# Side-chain changes in a minibinder against a bacterial YcfA-like protein

The binder covered a patch on a bacterial YcfA-like protein where the end of a helix gives way to strands and their adjoining loops. This surface combines an exposed tryptophan, acidic side chains and accessible backbone. The starting design, a 94-residue minibinder, met it with helices 2 and 4.

Target sequence: MGRLSNISGKQTVKIFEKFGYAVDHQTGSHIILWHESKPILSVPNHKELAPGLLRSLIRQAEITVDEFLGNK

Starting binder: QSAAEILLNRLKRLAKTEGKRAIARAIIRMLESMSPEAGLQFLKDLRRAMKKQKASKKLRNARRLARVAYEYKLRKRGYEVDEDDEDEDDDDDD

The predicted pose of the binder on its target:
């Protein structure tokens, strides 16, 4: 239930990098992640991301919550 | 003189009109025409050429995007790709 709590934007970026995302650039408080074949992700560079936002990013990345958490 | 230096010269011309993502895709296309071992070596050669010629940030970032995408594709095919730090952050303060 709180499986996605207490995860920062920077941690989220590092996790997505293991799934083929690369930092494209940062605009304001968001880090933009590029993938050759998946949607671009916009990750807020906050100390803690809302779990709902994390679930949305994970869905856009076409991975599972288990896969995401297994790469913390 | 090297193949990587020849490509870098072409990428410099492409960079006059294209963004880093288009350049990254061009690099990936070249790498996919090679065997995995040759493609991984070519990425190292391109990095070296870019350092030697002091390539622009756009070009260096395009290579970095291409490296991440290409290595991920190889890992999905079952190849082991070493996580070395030759691409360590040299994104000196944007």
């Amino acid at each position: 239930m709180g499986r996605l709590s207490n995860i920062s934007g920077k941690q989220t970026v590092k996790i997505f990098e293991k799934f083929g995302y690369a930092v494209d650039h940062q605009t304001g408080s968001h880090i933009i992640l590029w993938h050759e074949s998946k949607p671009i992700l916009s990750v807020p560079n906050h100390k803690e991301l809302a779990p709902g936002l994390l679930r949305s990013l994970i869905r856009q990345a076409e991975i599972t919550v288990d896969e995401f958490l297994g790469n913390k | 003189q090297s193949a990587a230096e020849i490509l870098l010269n072409r990428l410099k011309r492409l960079a006059k009109t294209e963004g880093k993502r288009a350049i990254a895709r061009a690099i990936i296309r070249m790498l996919e025409s090679m065997s995995p071992e040759a493609g991984l070596q070519f990425l190292k050669d391109l990095r070296r050429a870019m350092k030697k010629q002091k390539a622009s940030k756009k070009l260096r970032n395009a290579r970095r995007l291409a490296r991440v995408a290409y290595e991920y594709k190889l890992r999905k095919r079952g190849y082991e790709v070493d996580e070395d730090d030759e691409d360590e952050d040299d994104d000196d303060d944007d």

All structures and binding effects described here were computed, not measured. Each candidate was compared with the parent sequence, meaning the best design up to that point.

## 1. R21->H

R21, on binder helix 2, formed a salt bridge with target D24 and lay against target W34. The R21->H candidate was a better predicted binder and became the parent sequence. Histidine hydrogen-bonded to D24 and still touched W34. Its compact ring may have served both neighbours with less flexibility than arginine.

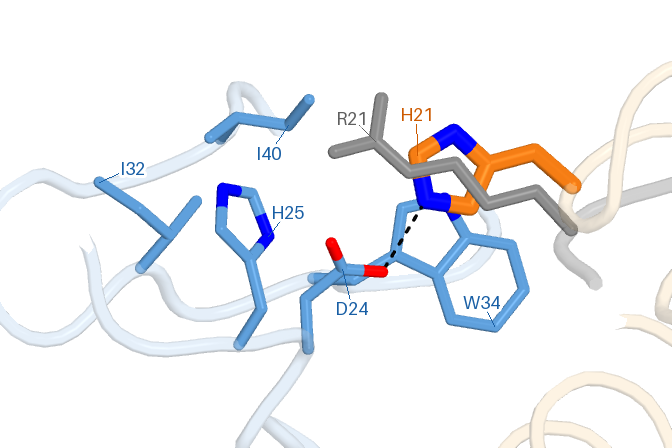
The R21->H swap near target D24 and W34, with the old side chain in gray, the new one in orange and target residues in blue. Only one of the repeated predictions is pictured each time, with dashes for its possible hydrogen bonds; only those that persist from model to model count as bonds in the text.

## 2. R64->K

From helix 4, binder R64 hydrogen-bonded to the backbone of target V23 and D24. Exchanging it for lysine left predicted binding essentially unchanged, and the swap was not kept. K64 made no persistent target contact, so those hydrogen bonds appeared dispensable, at least while the positive charge remained.

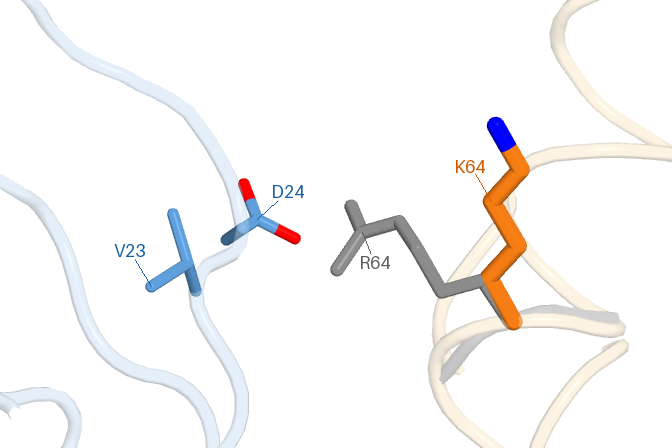
The R64->K swap beside target V23 and D24.

## 3. I28->R

Binder I28, on helix 2, rested against target E36. With arginine there, the candidate ranked lower. R28 gained a salt bridge to E36, but binder R25 lost its contact with target W34. An exposed ion pair probably did not compensate for the disturbed packing.

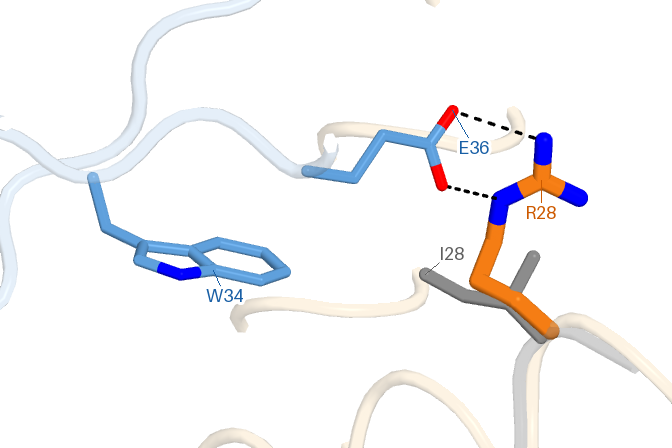
The I28->R swap with target W34 and E36.

## 4. Y72->N

The ring of binder Y72, on helix 4, covered target K18, F19 and G20, where the target helix ends. The predicted effect of Y72->N was negative. Asparagine touched target E17 and hydrogen-bonded to the backbone of E17 and Y21. Elsewhere, binder I28 reached W34, L65 reached D24, and E32 came near the similarly charged E36. The new bonds apparently could not replace a broad aromatic surface.

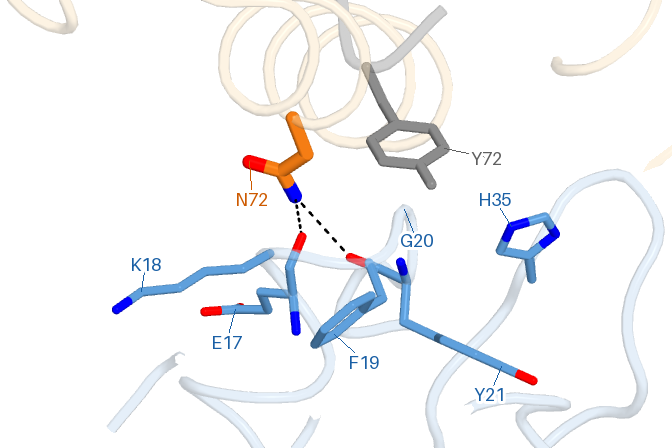
The Y72->N swap among target residues E17 to Y21.

## 5. K73->L

Binder K73, also on helix 4, formed a salt bridge with target E36. Leucine in its place was predicted to impair binding. L73 only grazed E36, and the likely cost was the lost charge pairing.

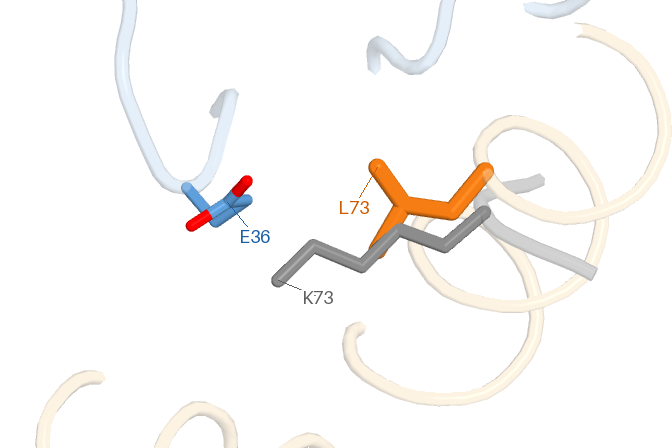
The K73->L swap opposite target E36.

## 6. V68->T

V68 on binder helix 4 sat against target A22. The V68->T candidate ranked about level with the parent sequence, which was retained. Threonine, similar to valine in size and branching, preserved the A22 contact, suggesting that shape mattered more here than a modest change in polarity.

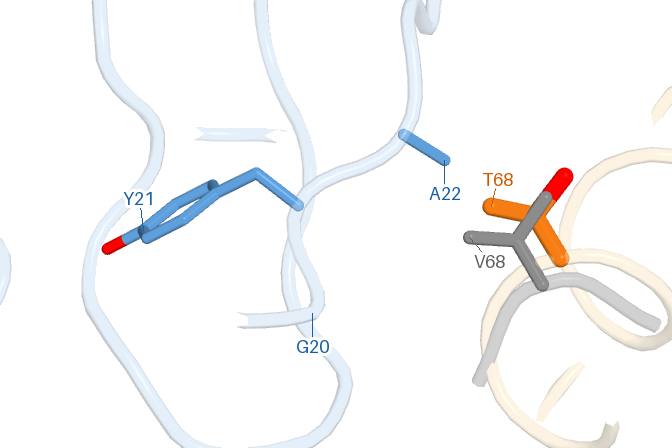
The V68->T swap near target G20, Y21 and A22.

## 7. Y72->E

Binder Y72, still lying across target K18, F19 and G20, was next changed to glutamate. This candidate was a poorer predicted binder. E72 touched only G20. As with asparagine, a smaller polar side chain seemed unable to cover the end of the helix as the ring had.

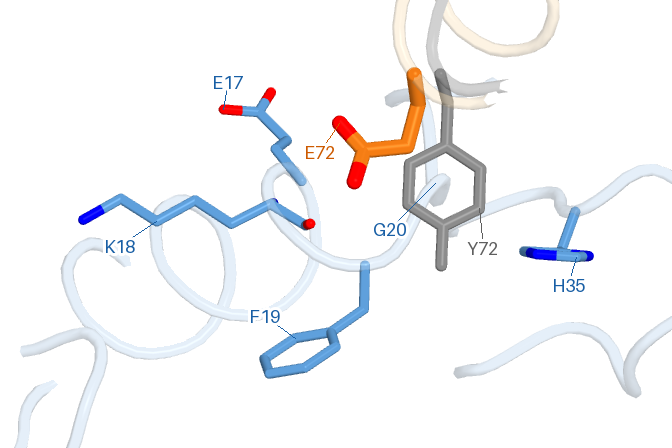
The Y72->E swap near target K18, F19 and G20.

## 8. R25->D

On helix 2, binder R25 leaned on target W34 and hydrogen-bonded to the backbone of E36. Replacing it with aspartate had a negative predicted effect. Both interactions vanished, and D25 placed its negative charge near E36. Lost contacts and repulsion probably acted together.

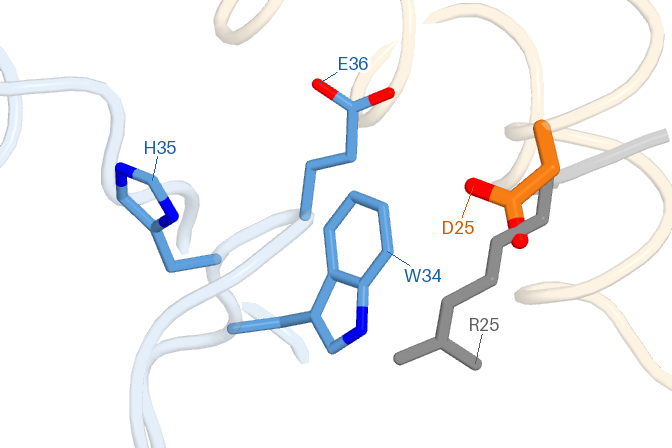
The R25->D swap beside target W34, H35 and E36.

## 9. L65->R

Binder L65, on helix 4, made a nonpolar contact with target W34. L65->R was predicted to improve binding and was carried forward. Arginine lay against A22 and W34, formed a salt bridge with D24 and hydrogen-bonded to its backbone, while binder V68 gained contact with target G20. The long side chain evidently preserved leucine's packing role while bringing a positive charge to the aspartate.

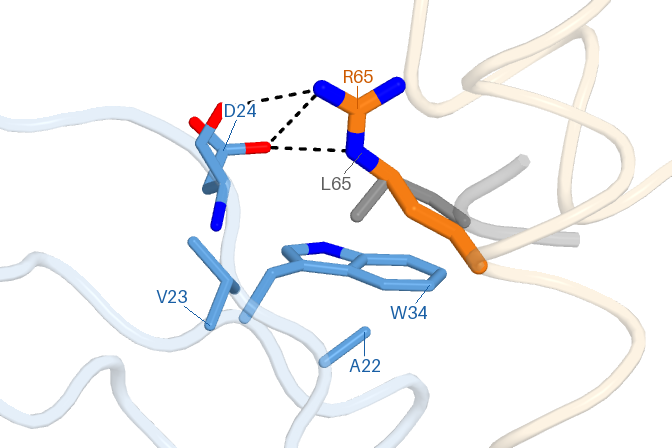
The L65->R swap with target A22, V23, D24 and W34.

## 10. R10->L, N61->R and V68->I

Neither binder R10 on helix 1 nor N61 on helix 4 had a persistent target contact, whereas V68 touched target G20 and A22. Changed together to leucine, arginine and isoleucine, respectively, they gave a far poorer predicted binder. No reliable bound arrangement emerged, and the contacts did not explain why.

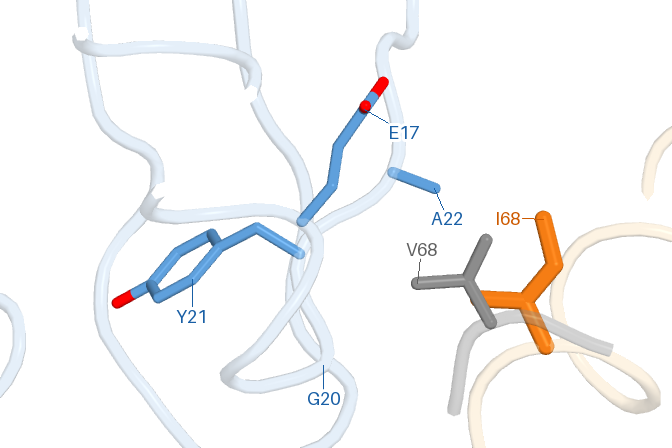
The V68->I swap near target E17, G20, Y21 and A22.

## 11. E32->S, V68->I and D90->E

This candidate combined V68->I, at the binder's contact with target G20 and A22, with E32->S on helix 2 and D90->E in the terminal loop. Neither acidic residue touched the target consistently. The candidate ranked higher, and all three swaps entered the parent sequence.

I68 kept the G20 and A22 contacts and added target E17, while S32 and E90 stayed out of steady contact. Fuller packing or the removal of a negative charge from helix 2 may have helped, but no swap was isolated. Since isoleucine was accommodated here, the previous candidate's decline more likely involved R10->L, N61->R or their combination with it.

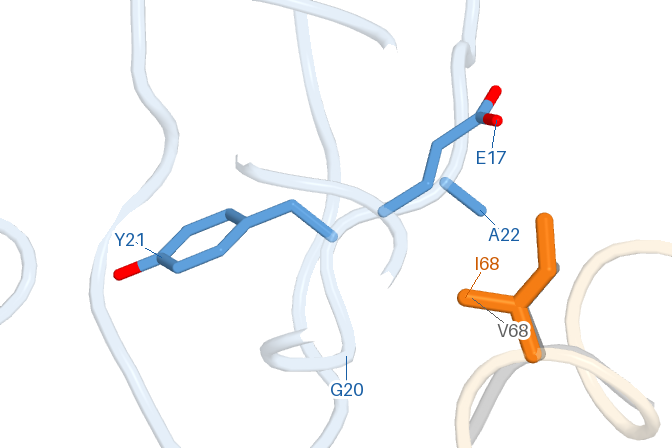
The V68->I swap facing target E17, G20, Y21 and A22.

## 12. H21->V, R65->I and I68->W

Binder H21 and R65 both engaged target D24 and W34, with R65 also touching A22, and I68 contacted E17, G20 and A22. The combination of H21->V, R65->I and I68->W was predicted to impair binding severely. The binder could not be placed with confidence. Valine and isoleucine could not hydrogen-bond to D24, and tryptophan may have been too bulky, but these effects could not be separated.

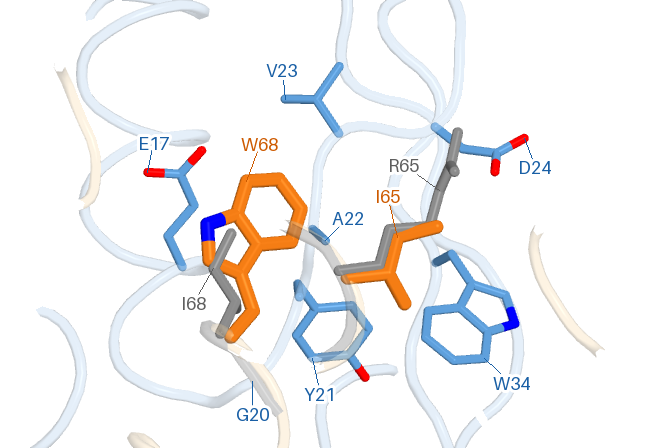
The R65->I and I68->W swaps, laid onto the parent's pose, near target E17, G20, A22, D24 and W34.

## 13. R64->D

In this parent sequence, binder R64 hydrogen-bonded to the backbone of target V23. With aspartate instead, the candidate ranked far lower and had no dependable binding geometry. Lysine had lost that bond without penalty, so charge reversal near target D24 was the more plausible cause.

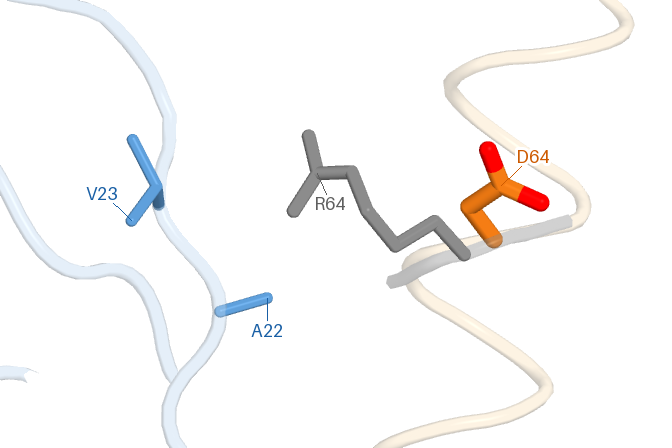
The R64->D swap beside target A22 and V23.

## 14. H21->Y, I68->H and Y72->R

Binder H21 contacted target D24 and W34, I68 met E17, G20 and A22, and Y72 covered F19 and G20. The predicted effect of H21->Y, I68->H and Y72->R together was strongly negative. The modelled complex was too uncertain to assign contacts. Losing Y72 had been costly before, though crowding at position 21 or polarity at 68 could also have contributed.

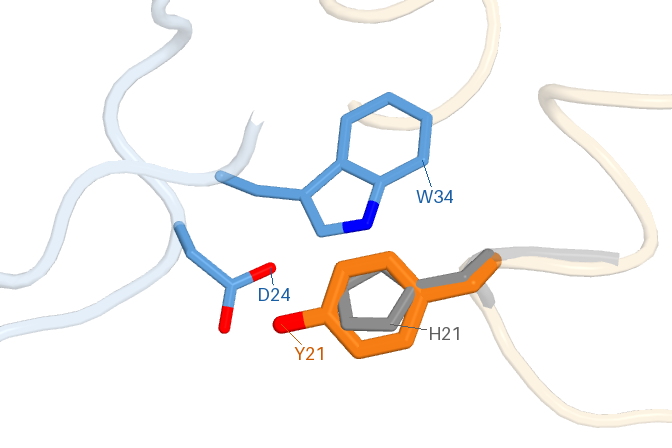
The H21->Y swap, laid onto the parent's pose, with target D24 and W34.

## 15. R25->E, R75->Q and E83->Y

Binder R25 touched target W34 and the E36 backbone, while R75 on helix 4 and E83 in the terminal loop only brushed target K18. Swapping them for glutamate, glutamine and tyrosine, respectively, produced a much poorer predicted binder with no well-defined placement. The acid at position 25 was a reasonable suspect, given the aspartate result, but the other swaps were not tested alone.

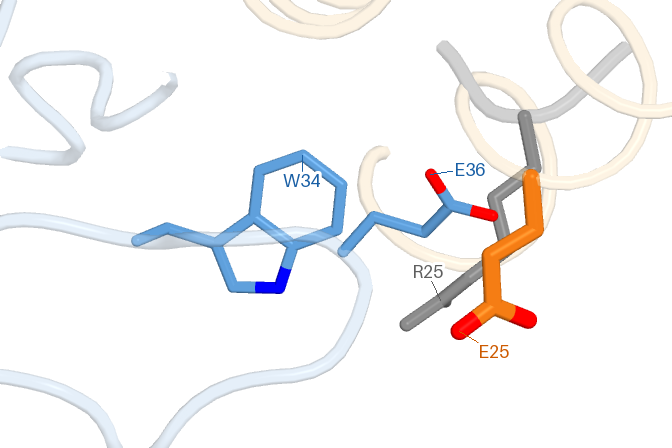
The R25->E swap near target W34 and E36.

## 16. A24->L

The small side chain of binder A24, on helix 2, sat against target W34. A24->L ranked far lower, and no trustworthy complex was predicted. Leucine probably needed more room than the tryptophan left, keeping the helix from seating closely.

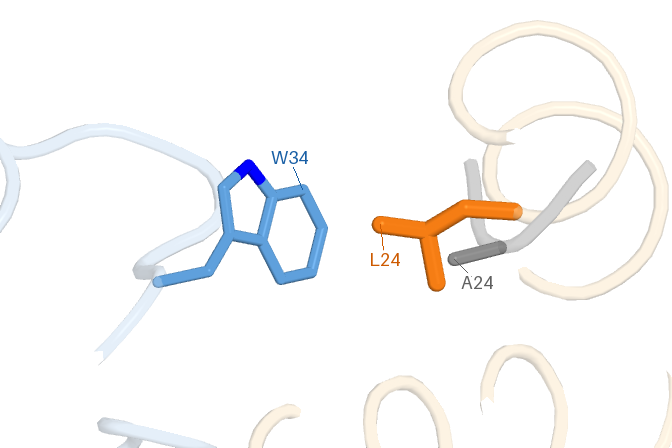
The A24->L swap, laid onto the parent's pose, against target W34.

## What the target favored

The best design was candidate 11, which carried R21->H, E32->S, L65->R, V68->I and D90->E. It ranked far higher than the starting design, with a confidently predicted interface.

Final binder: QSAAEILLNRLKRLAKTEGKHAIARAIIRMLSSMSPEAGLQFLKDLRRAMKKQKASKKLRNARRRARIAYEYKLRKRGYEVDEDDEDEDEDDDD

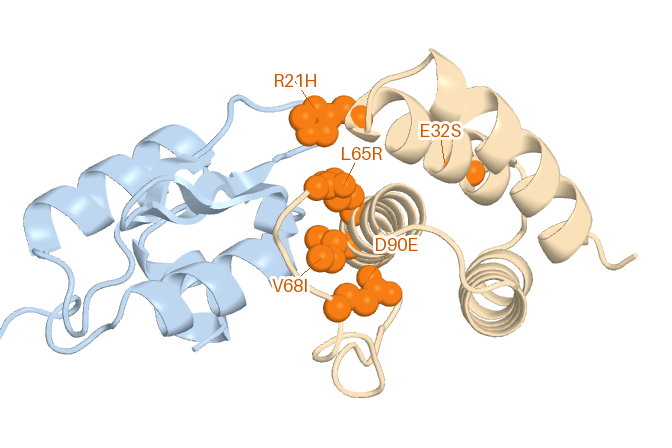
The final complex, with the target in pale blue, the binder in pale orange and side chains that differ from the start as orange spheres.

The predictions favored surrounding target W34 with binder H21, a small A24 and the long side chains of R25 and R65. H21 and R65 combined that packing with polar bonds to target D24, which also paired with binder K20. At target E36, the preferred arrangement was a positive K73, a backbone hydrogen bond from R25 and a nonpolar I28. Position 64 accepted either arginine or lysine. Toward the end of the target helix, the predictions favored an aromatic Y72 over F19 and G20, and accommodated a compact, branched residue at binder position 68 against A22.

The changes to avoid, by the same predictions, were acids at binder positions 25 and 64, bulk at 24, smaller polar residues at 72 and loss of the charge at 73. Added polar bonds were favored where packing survived, as with R65, and disfavored where existing packing was lost, as with R28 and N72.